Engineer: The target is the bacterial DNA mismatch repair protein MutS, possibly a single domain of it: MMNNIAKFLINGTLDLHTFHPSDVKALVPDYLIECKKIGIYDVRIIHGKGTGVLRGIVHSVLSELSYVAHFQLAGESEGAWGATLVTLKRIASP

The starting binder is a nanobody of 123 residues: QVQLQESGGGLVQAGDSLRLSCAASGRFLIVVSSGWFRQAPGKEREFVAASTYPPRYADSVKGRFTISRNNAKNTVYLQMNSLKPEDTAVYYCVALIFSDDGSSGETRLGIYWGQGTQVTVSS

The two are predicted to dock like this:
Amino acid sequence: MMNNIAKFLINGTLDLHTFHPSDVKALVPDYLIECKKIGIYDVRIIHGKGTGVLRGIVHSVLSELSYVAHFQLAGESEGAWGATLVTLKRIASP
Amino acid sequence: QVQLQESGGGLVQAGDSLRLSCAASGRFLIVVSSGWFRQAPGKEREFVAASTYPPRYADSVKGRFTISRNNAKNTVYLQMNSLKPEDTAVYYCVALIFSDDGSSGETRLGIYWGQGTQVTVSS
């Protein structure tokens, strides 16, 4: 239902660079859960290079999520314009 | 409440252009991504375009349609060039929106639809 349409609106790249930091804390976990529901386990979060405030918030949130296997800053060839690569756990847990 | 309002539809001739707009309104909302679907009479609704990164398009419109967005206005646009009679349909805006819709006092992601705008392309 939501998942059927979500496949067209969610491709595993979330661009946050224009968002307020206060919104990011709640948005990131929700986006990742929706990605997992539709079988996307490799997600890119674009937070920008700026002052690093958004990056810090994103990394803090990711470190607390039990369904995140690991994350790392993107390399130059992967759009090193301030992005974090997230790998979600593939085992379907309840 | 979050509402999506399409505009810009109408009757045009083959080869013409139209630009559709879809504005999101509501309190405390963030449009994460948007898209367009269309439905011709007697047919199932089909995907047209989405403002993901990068944008996605149905094969039937690739090269002719361009999706764009203005985040400051919470508005997504569909520029439709080289229109064909086969493009005749009701065009629906859809968006993935993170909002406080007032029902629980919590923000969450949801999928919202507009009511549709008719595009008719005559030969």

Where does it sit?

Analyst: On a site that includes the target's helical stretch from Ile5 to Leu9, the loop and strand residues from Ile10 to Phe19, and a helical face from Asp23 to Glu34. Numbering is sequential along each chain and follows no antibody scheme. All structures and binding outcomes here are computed, not measured. Each candidate is compared with the parent, the best design so far.

Engineer: What does T52D do in CDR2?

Analyst: Predicted binding is reduced. The binder's Thr52 rests against target Leu9 and Asn11, whereas aspartate only grazes them. Hydrogen bonds from binder Tyr53 to target Asn11 and from binder Arg56 to target Lys7 also disappear. A charge beside a hydrophobic leucine is probably costly and may unsettle the loop.

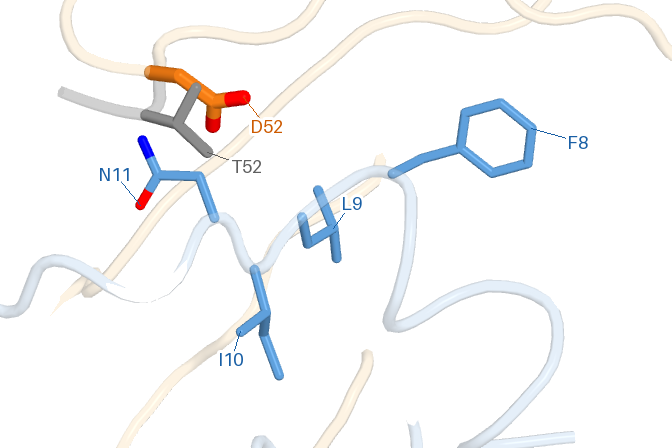
T52D near target Phe8, Leu9, Ile10 and Asn11, with the old side chain gray, the new one orange and target residues blue. Only one of the repeated predictions is pictured each time, with dashes for its possible hydrogen bonds; the discussion ignores those that don't recur across predictions.

Engineer: And V32A+L96A, in CDR1 and CDR3?

Analyst: This candidate underperforms in silico. Binder Val32 covers target Leu27 and Tyr31, and binder Leu96 covers target Leu9 and Ile10. The alanines give up nearly all of that, and binder Ile111 loses target Ala6 and Leu9. Lost hydrophobic packing is the likely cause, though the two substitutions cannot be separated.

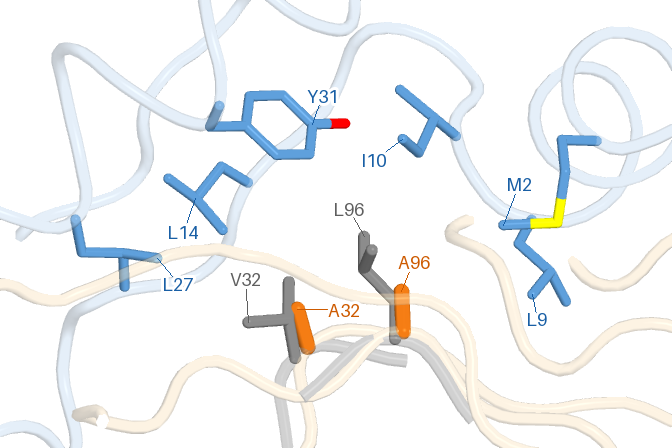
V32A+L96A, with target Leu9, Ile10, Leu27 and Tyr31.

Engineer: What about G35R in CDR1?

Analyst: Predicted binding is sharply reduced. The binder's Gly35 lies just within reach of target Leu9, and with arginine there the complex cannot be placed reliably. That leaves no new contacts to interpret, but a long, charged side chain plausibly has no room here.

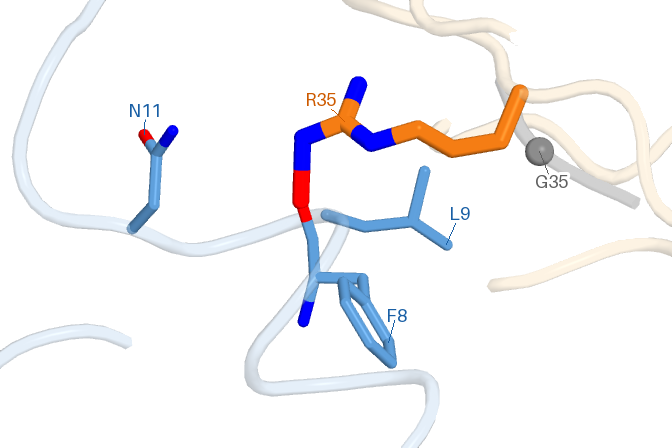
G35R, with target Phe8, Leu9 and Asn11.

Engineer: How does G35Y+I111L fare?

Analyst: It underperforms by a wide margin in silico, again without a trustworthy binding arrangement. In the parent, CDR3's Ile111 lies against target Met2, Ile5, Ala6 and Leu9. Given the arginine result, I suspect bulk at binder position 35, but this pair does not isolate it.

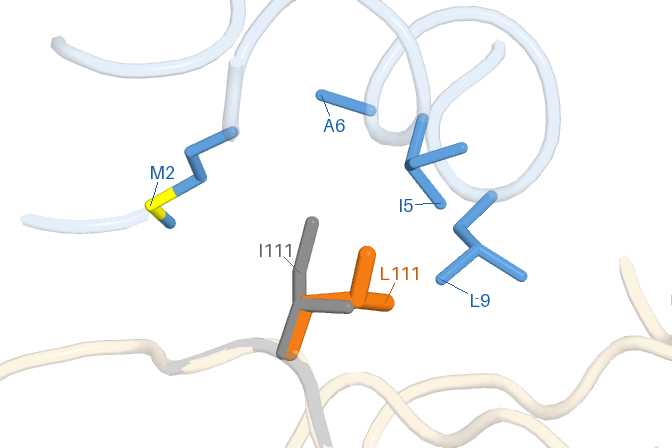
I111L, with the variant laid onto the parent's pose, beside target Met2, Ile5, Ala6 and Leu9.

Engineer: What happens with S33W+F98M, in CDR1 and CDR3?

Analyst: Predicted binding is greatly reduced. Binder Ser33 hydrogen-bonds to the backbone of target Leu9; tryptophan gives up that bond and lies against target Leu14 and Asp15. Methionine keeps binder Phe98's contacts with target Ala26 and Leu27 but drops Asp30. Binder Thr52 also loses target Leu9 and Asn11. CDR3 gains contacts elsewhere, apparently too little to offset the disruption around that leucine.

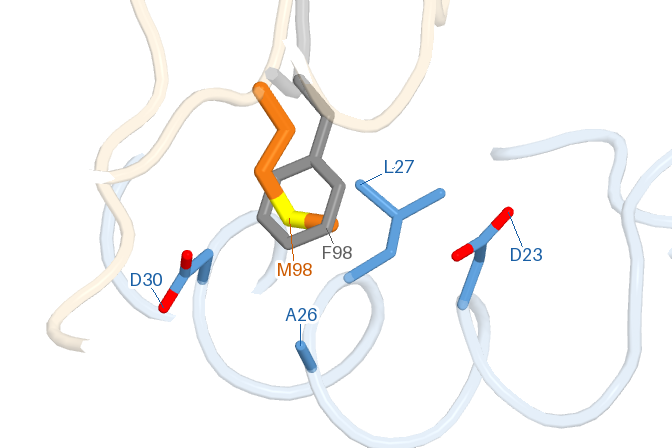
F98M, with target Asp23, Ala26, Leu27 and Asp30.

Engineer: And S33G+A95F, across the same two loops?

Analyst: The pair underperforms in silico. Glycine has no hydroxyl to bond with the backbone of target Leu9, and phenylalanine at binder position 95 skims that residue just as alanine does. Binder Thr52, Leu96 and Ile111 all lose their hold on it. Either substitution could be loosening this cluster.

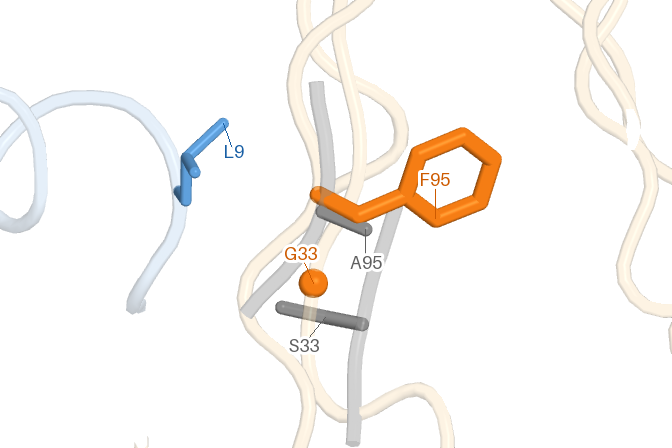
S33G+A95F, with target Leu9.

Engineer: What does V31R+R56K give, in CDR1 and CDR2?

Analyst: Predicted binding is essentially unchanged. Binder position 31 only brushes target Phe19, whether valine or arginine. Binder Arg56 hydrogen-bonds to the backbone of target Lys7 and Phe8, while lysine keeps just a faint contact with Phe8. Those bonds appear dispensable, perhaps because water can replace them.

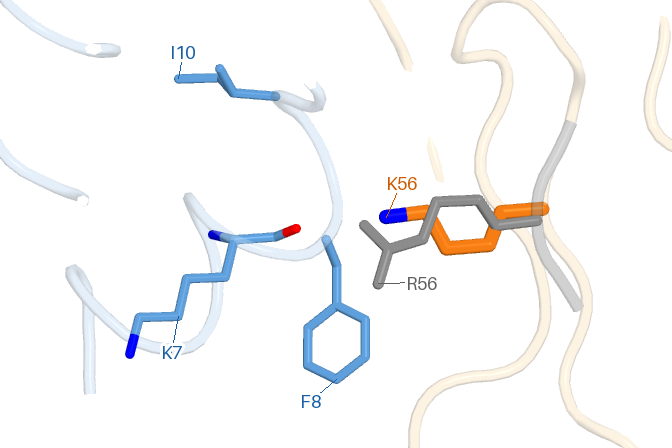
R56K, with target Lys7, Phe8 and Ile10.

Engineer: How about G35M+L96I?

Analyst: In silico, it underperforms badly. Isoleucine preserves binder Leu96's contacts with target Leu9 and Ile10, and methionine adds contacts with target Ile5, Phe8 and Leu9. However, binder Val94 loses target Leu9, and binder Arg56 loses its bond to target Lys7. Methionine may crowd out existing packing, which would fit the other large residues at position 35, although isoleucine could contribute.

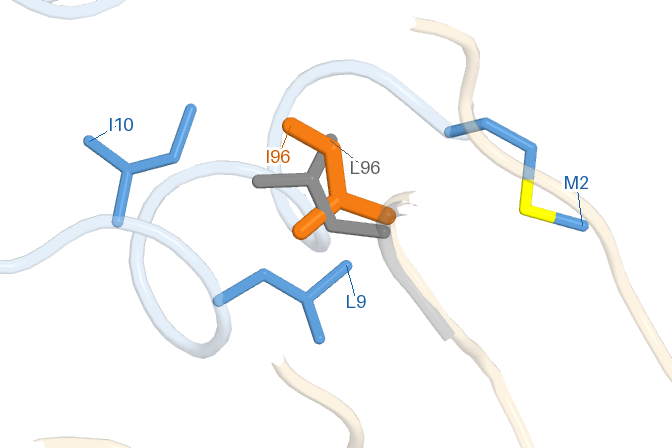
L96I, with target Met2, Leu9 and Ile10.

Engineer: What is the result for S33V+A95P?

Analyst: Predicted binding is strongly reduced. The nanobody docks differently: its Val33 meets target Phe8 and Phe19 in place of serine's bond to Leu9, and its Pro95 lacks even alanine's slight contact. Valine has no hydroxyl, and proline may distort the base of CDR3, so either could explain the shift.

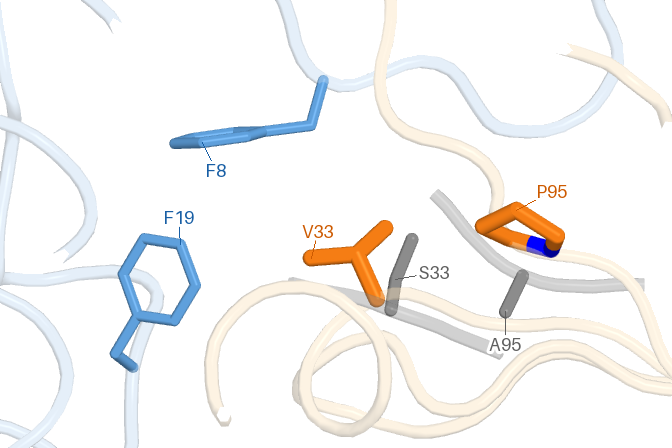
S33V+A95P, with the old binder laid onto the new pose, near target Phe8 and Phe19.

Engineer: And S33T+F98L?

Analyst: This candidate outperforms in silico and becomes the parent. Binder Thr33 keeps the hydrogen bond to the backbone of target Leu9 and also nestles against that residue, plausibly through its extra methyl group. Binder Leu98 retains target Ala26 and Leu27 but not Asp30, and binder Val32 loses target Tyr31. A hydroxyl with added packing is an appealing explanation, but neither substitution is tested alone.

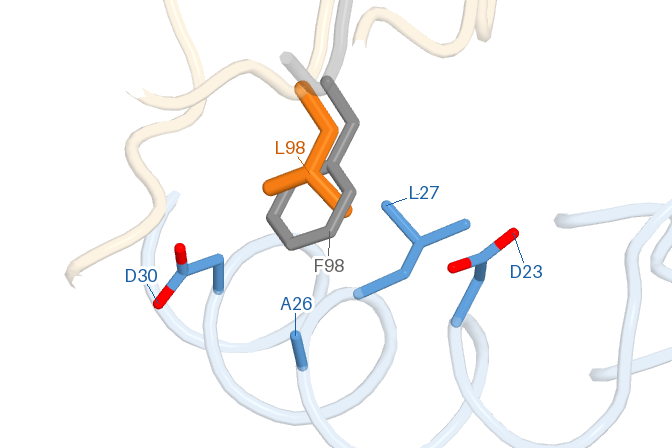
F98L, with target Asp23, Ala26, Leu27 and Asp30.

Engineer: From that parent, what does V32M+P54Q do in CDR1 and CDR2?

Analyst: Predicted binding is reduced. Methionine extends binder position 32 from target Leu27 to Leu14 and Tyr31 as well, while glutamine, like binder Pro54, hardly meets target Asn11. Binder Tyr53 loses its backbone bond to target Asn11, and framework Asn71 loses its bond to target Thr18. The longer methionine might displace the binder, or removing proline might loosen CDR2.

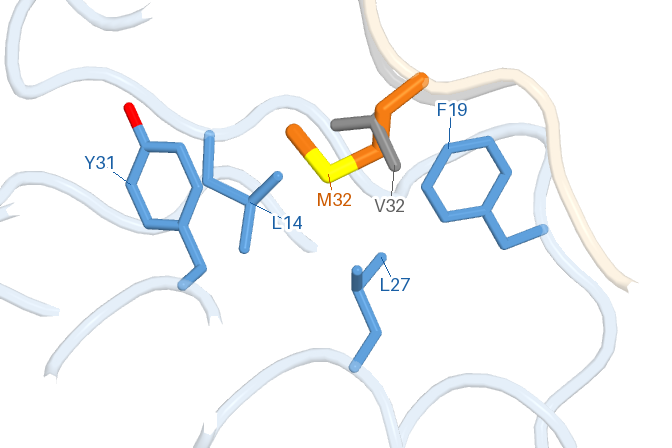
V32M, with target Leu14, Phe19, Leu27 and Tyr31.

Engineer: What about I30R in CDR1?

Analyst: It leaves predicted binding about where it was. Binder Ile30 touches target Phe19 and Asp23; arginine keeps Phe19 and forms a salt bridge with Asp23. Binder Val32 and Leu109 gain contacts, while binder Asn71 loses its bond to target Thr18. The salt bridge may merely repay the cost of taking its charges out of water.

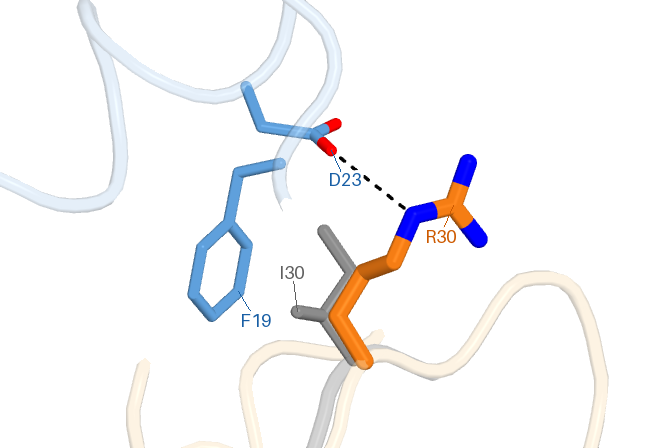
I30R, with target Phe19 and Asp23.

Engineer: And I111L by itself?

Analyst: Predicted binding is effectively unchanged. In this parent, binder Ile111 contacts target Ile5, Ala6 and Leu9. Leucine favors target Met2 and Ile5, and binder Leu109 gains a backbone hydrogen bond to target Asp30. Either aliphatic shape seems acceptable, which points toward tyrosine as the problem in G35Y+I111L, although the parent differs.

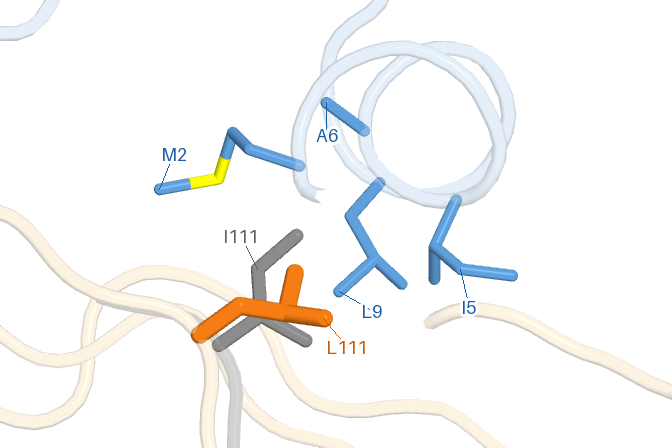
I111L, with target Met2, Ile5, Ala6 and Leu9.

Engineer: How does I30A compare?

Analyst: Predicted binding is improved, and the substitution is carried forward. Alanine keeps isoleucine's contact with target Phe19 and releases Asp23. Binder Val32 now reaches Phe19 too, and binder Thr107 meets target Ala26 and hydrogen-bonds to Asp30. Binder Leu98 loses target Ala26, and binder Asn71 its bond to target Thr18. A small residue may let the loops settle better, though the contacts alone do not establish why.

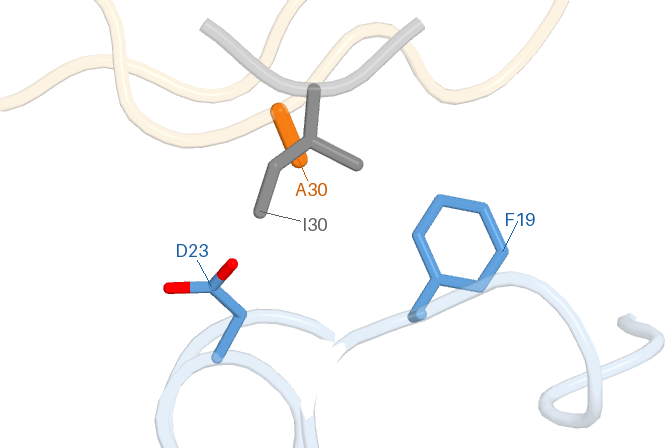
I30A, with target Phe19 and Asp23.

Engineer: What does Y53T+R56S do to CDR2?

Analyst: The candidate matches the new parent in silico, so that parent stays. Binder Thr53 keeps tyrosine's backbone bond to target Asn11 and its contact with Thr13, but gives up Asp15 and Ile46. Binder Ser56 loses arginine's bond to target Lys7 and finds no lasting partner. The ring and the arginine both seem optional, and a main-chain bond needs no particular side chain.

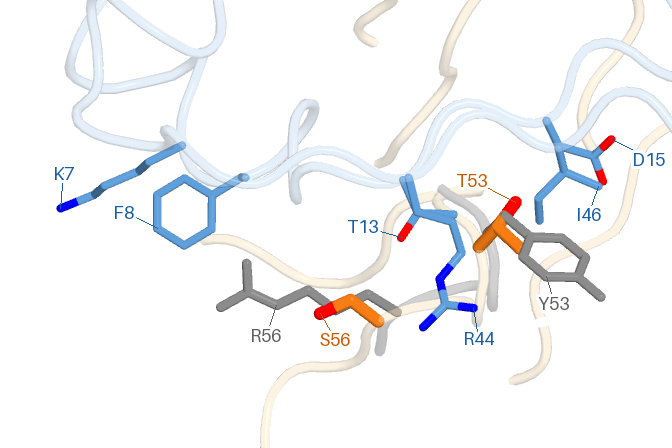
Y53T+R56S, with target Lys7, Phe8, Thr13, Asp15 and Ile46.

Engineer: And R108S+G110R in CDR3?

Analyst: Predicted binding is again about the same. Before and after, binder position 108 only grazes target Asp30, and position 110 only grazes target Met2. Moving the positive charge between these apparently peripheral positions creates no firm interaction.

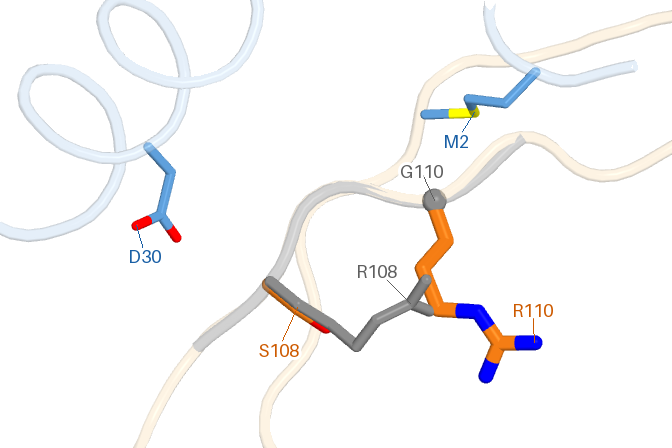
R108S+G110R, with target Met2 and Asp30.

Engineer: Which design is best overall?

Analyst: The one carrying I30A+S33T+F98L. Its predicted binding is much improved over the start, and its interface is modelled with confidence: QVQLQESGGGLVQAGDSLRLSCAASGRFLAVVTSGWFRQAPGKEREFVAASTYPPRYADSVKGRFTISRNNAKNTVYLQMNSLKPEDTAVYYCVALILSDDGSSGETRLGIYWGQGTQVTVSS

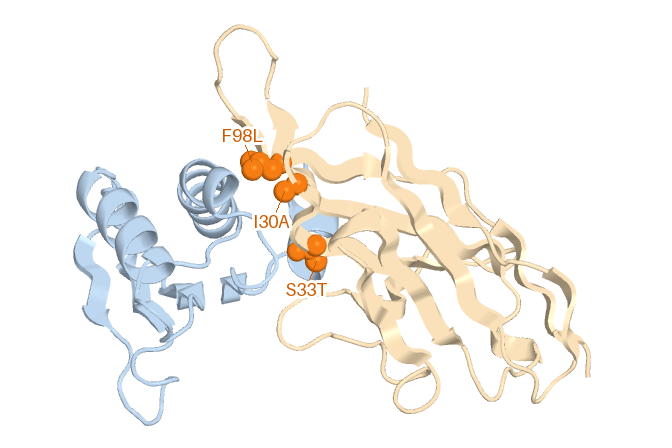
The whole final complex, with the target pale blue, the binder pale orange and side chains that differ from the start as orange spheres.

Engineer: So what does this target want from a binder?

Analyst: The predictions favor a snug, mostly hydrophobic surround for target Leu9, supplied by binder Thr33, Thr52, Val94, Leu96 and Ile111. Position 33 does best with a small hydroxyl-bearing side chain that bonds to the target backbone, and position 111 accepts isoleucine or leucine. Framework Phe37, Phe47 and Trp113 cover target Ile5 and Phe8, though no substitution tests them.

Around target Phe19 and Leu27, the best model uses compact nonpolar residues: binder Ala30, Val32 and Leu98. Binder Thr107 and Leu109 engage the helix around target Asp30, and CDR2 keeps a backbone bond to target Asn11. Binder positions 31, 53, 56, 108 and 110 tolerate the changes tried.

The predictions disfavor bulk in place of binder Gly35 and aspartate at 52. With less certainty, because the substitutions come in pairs, they also disfavor losing the hydroxyl at 33, replacing Ala95 with proline or phenylalanine, and trimming both 32 and 96 to alanine. Extra contacts do not reliably improve predicted binding, especially when the fit around target Leu9 is disturbed.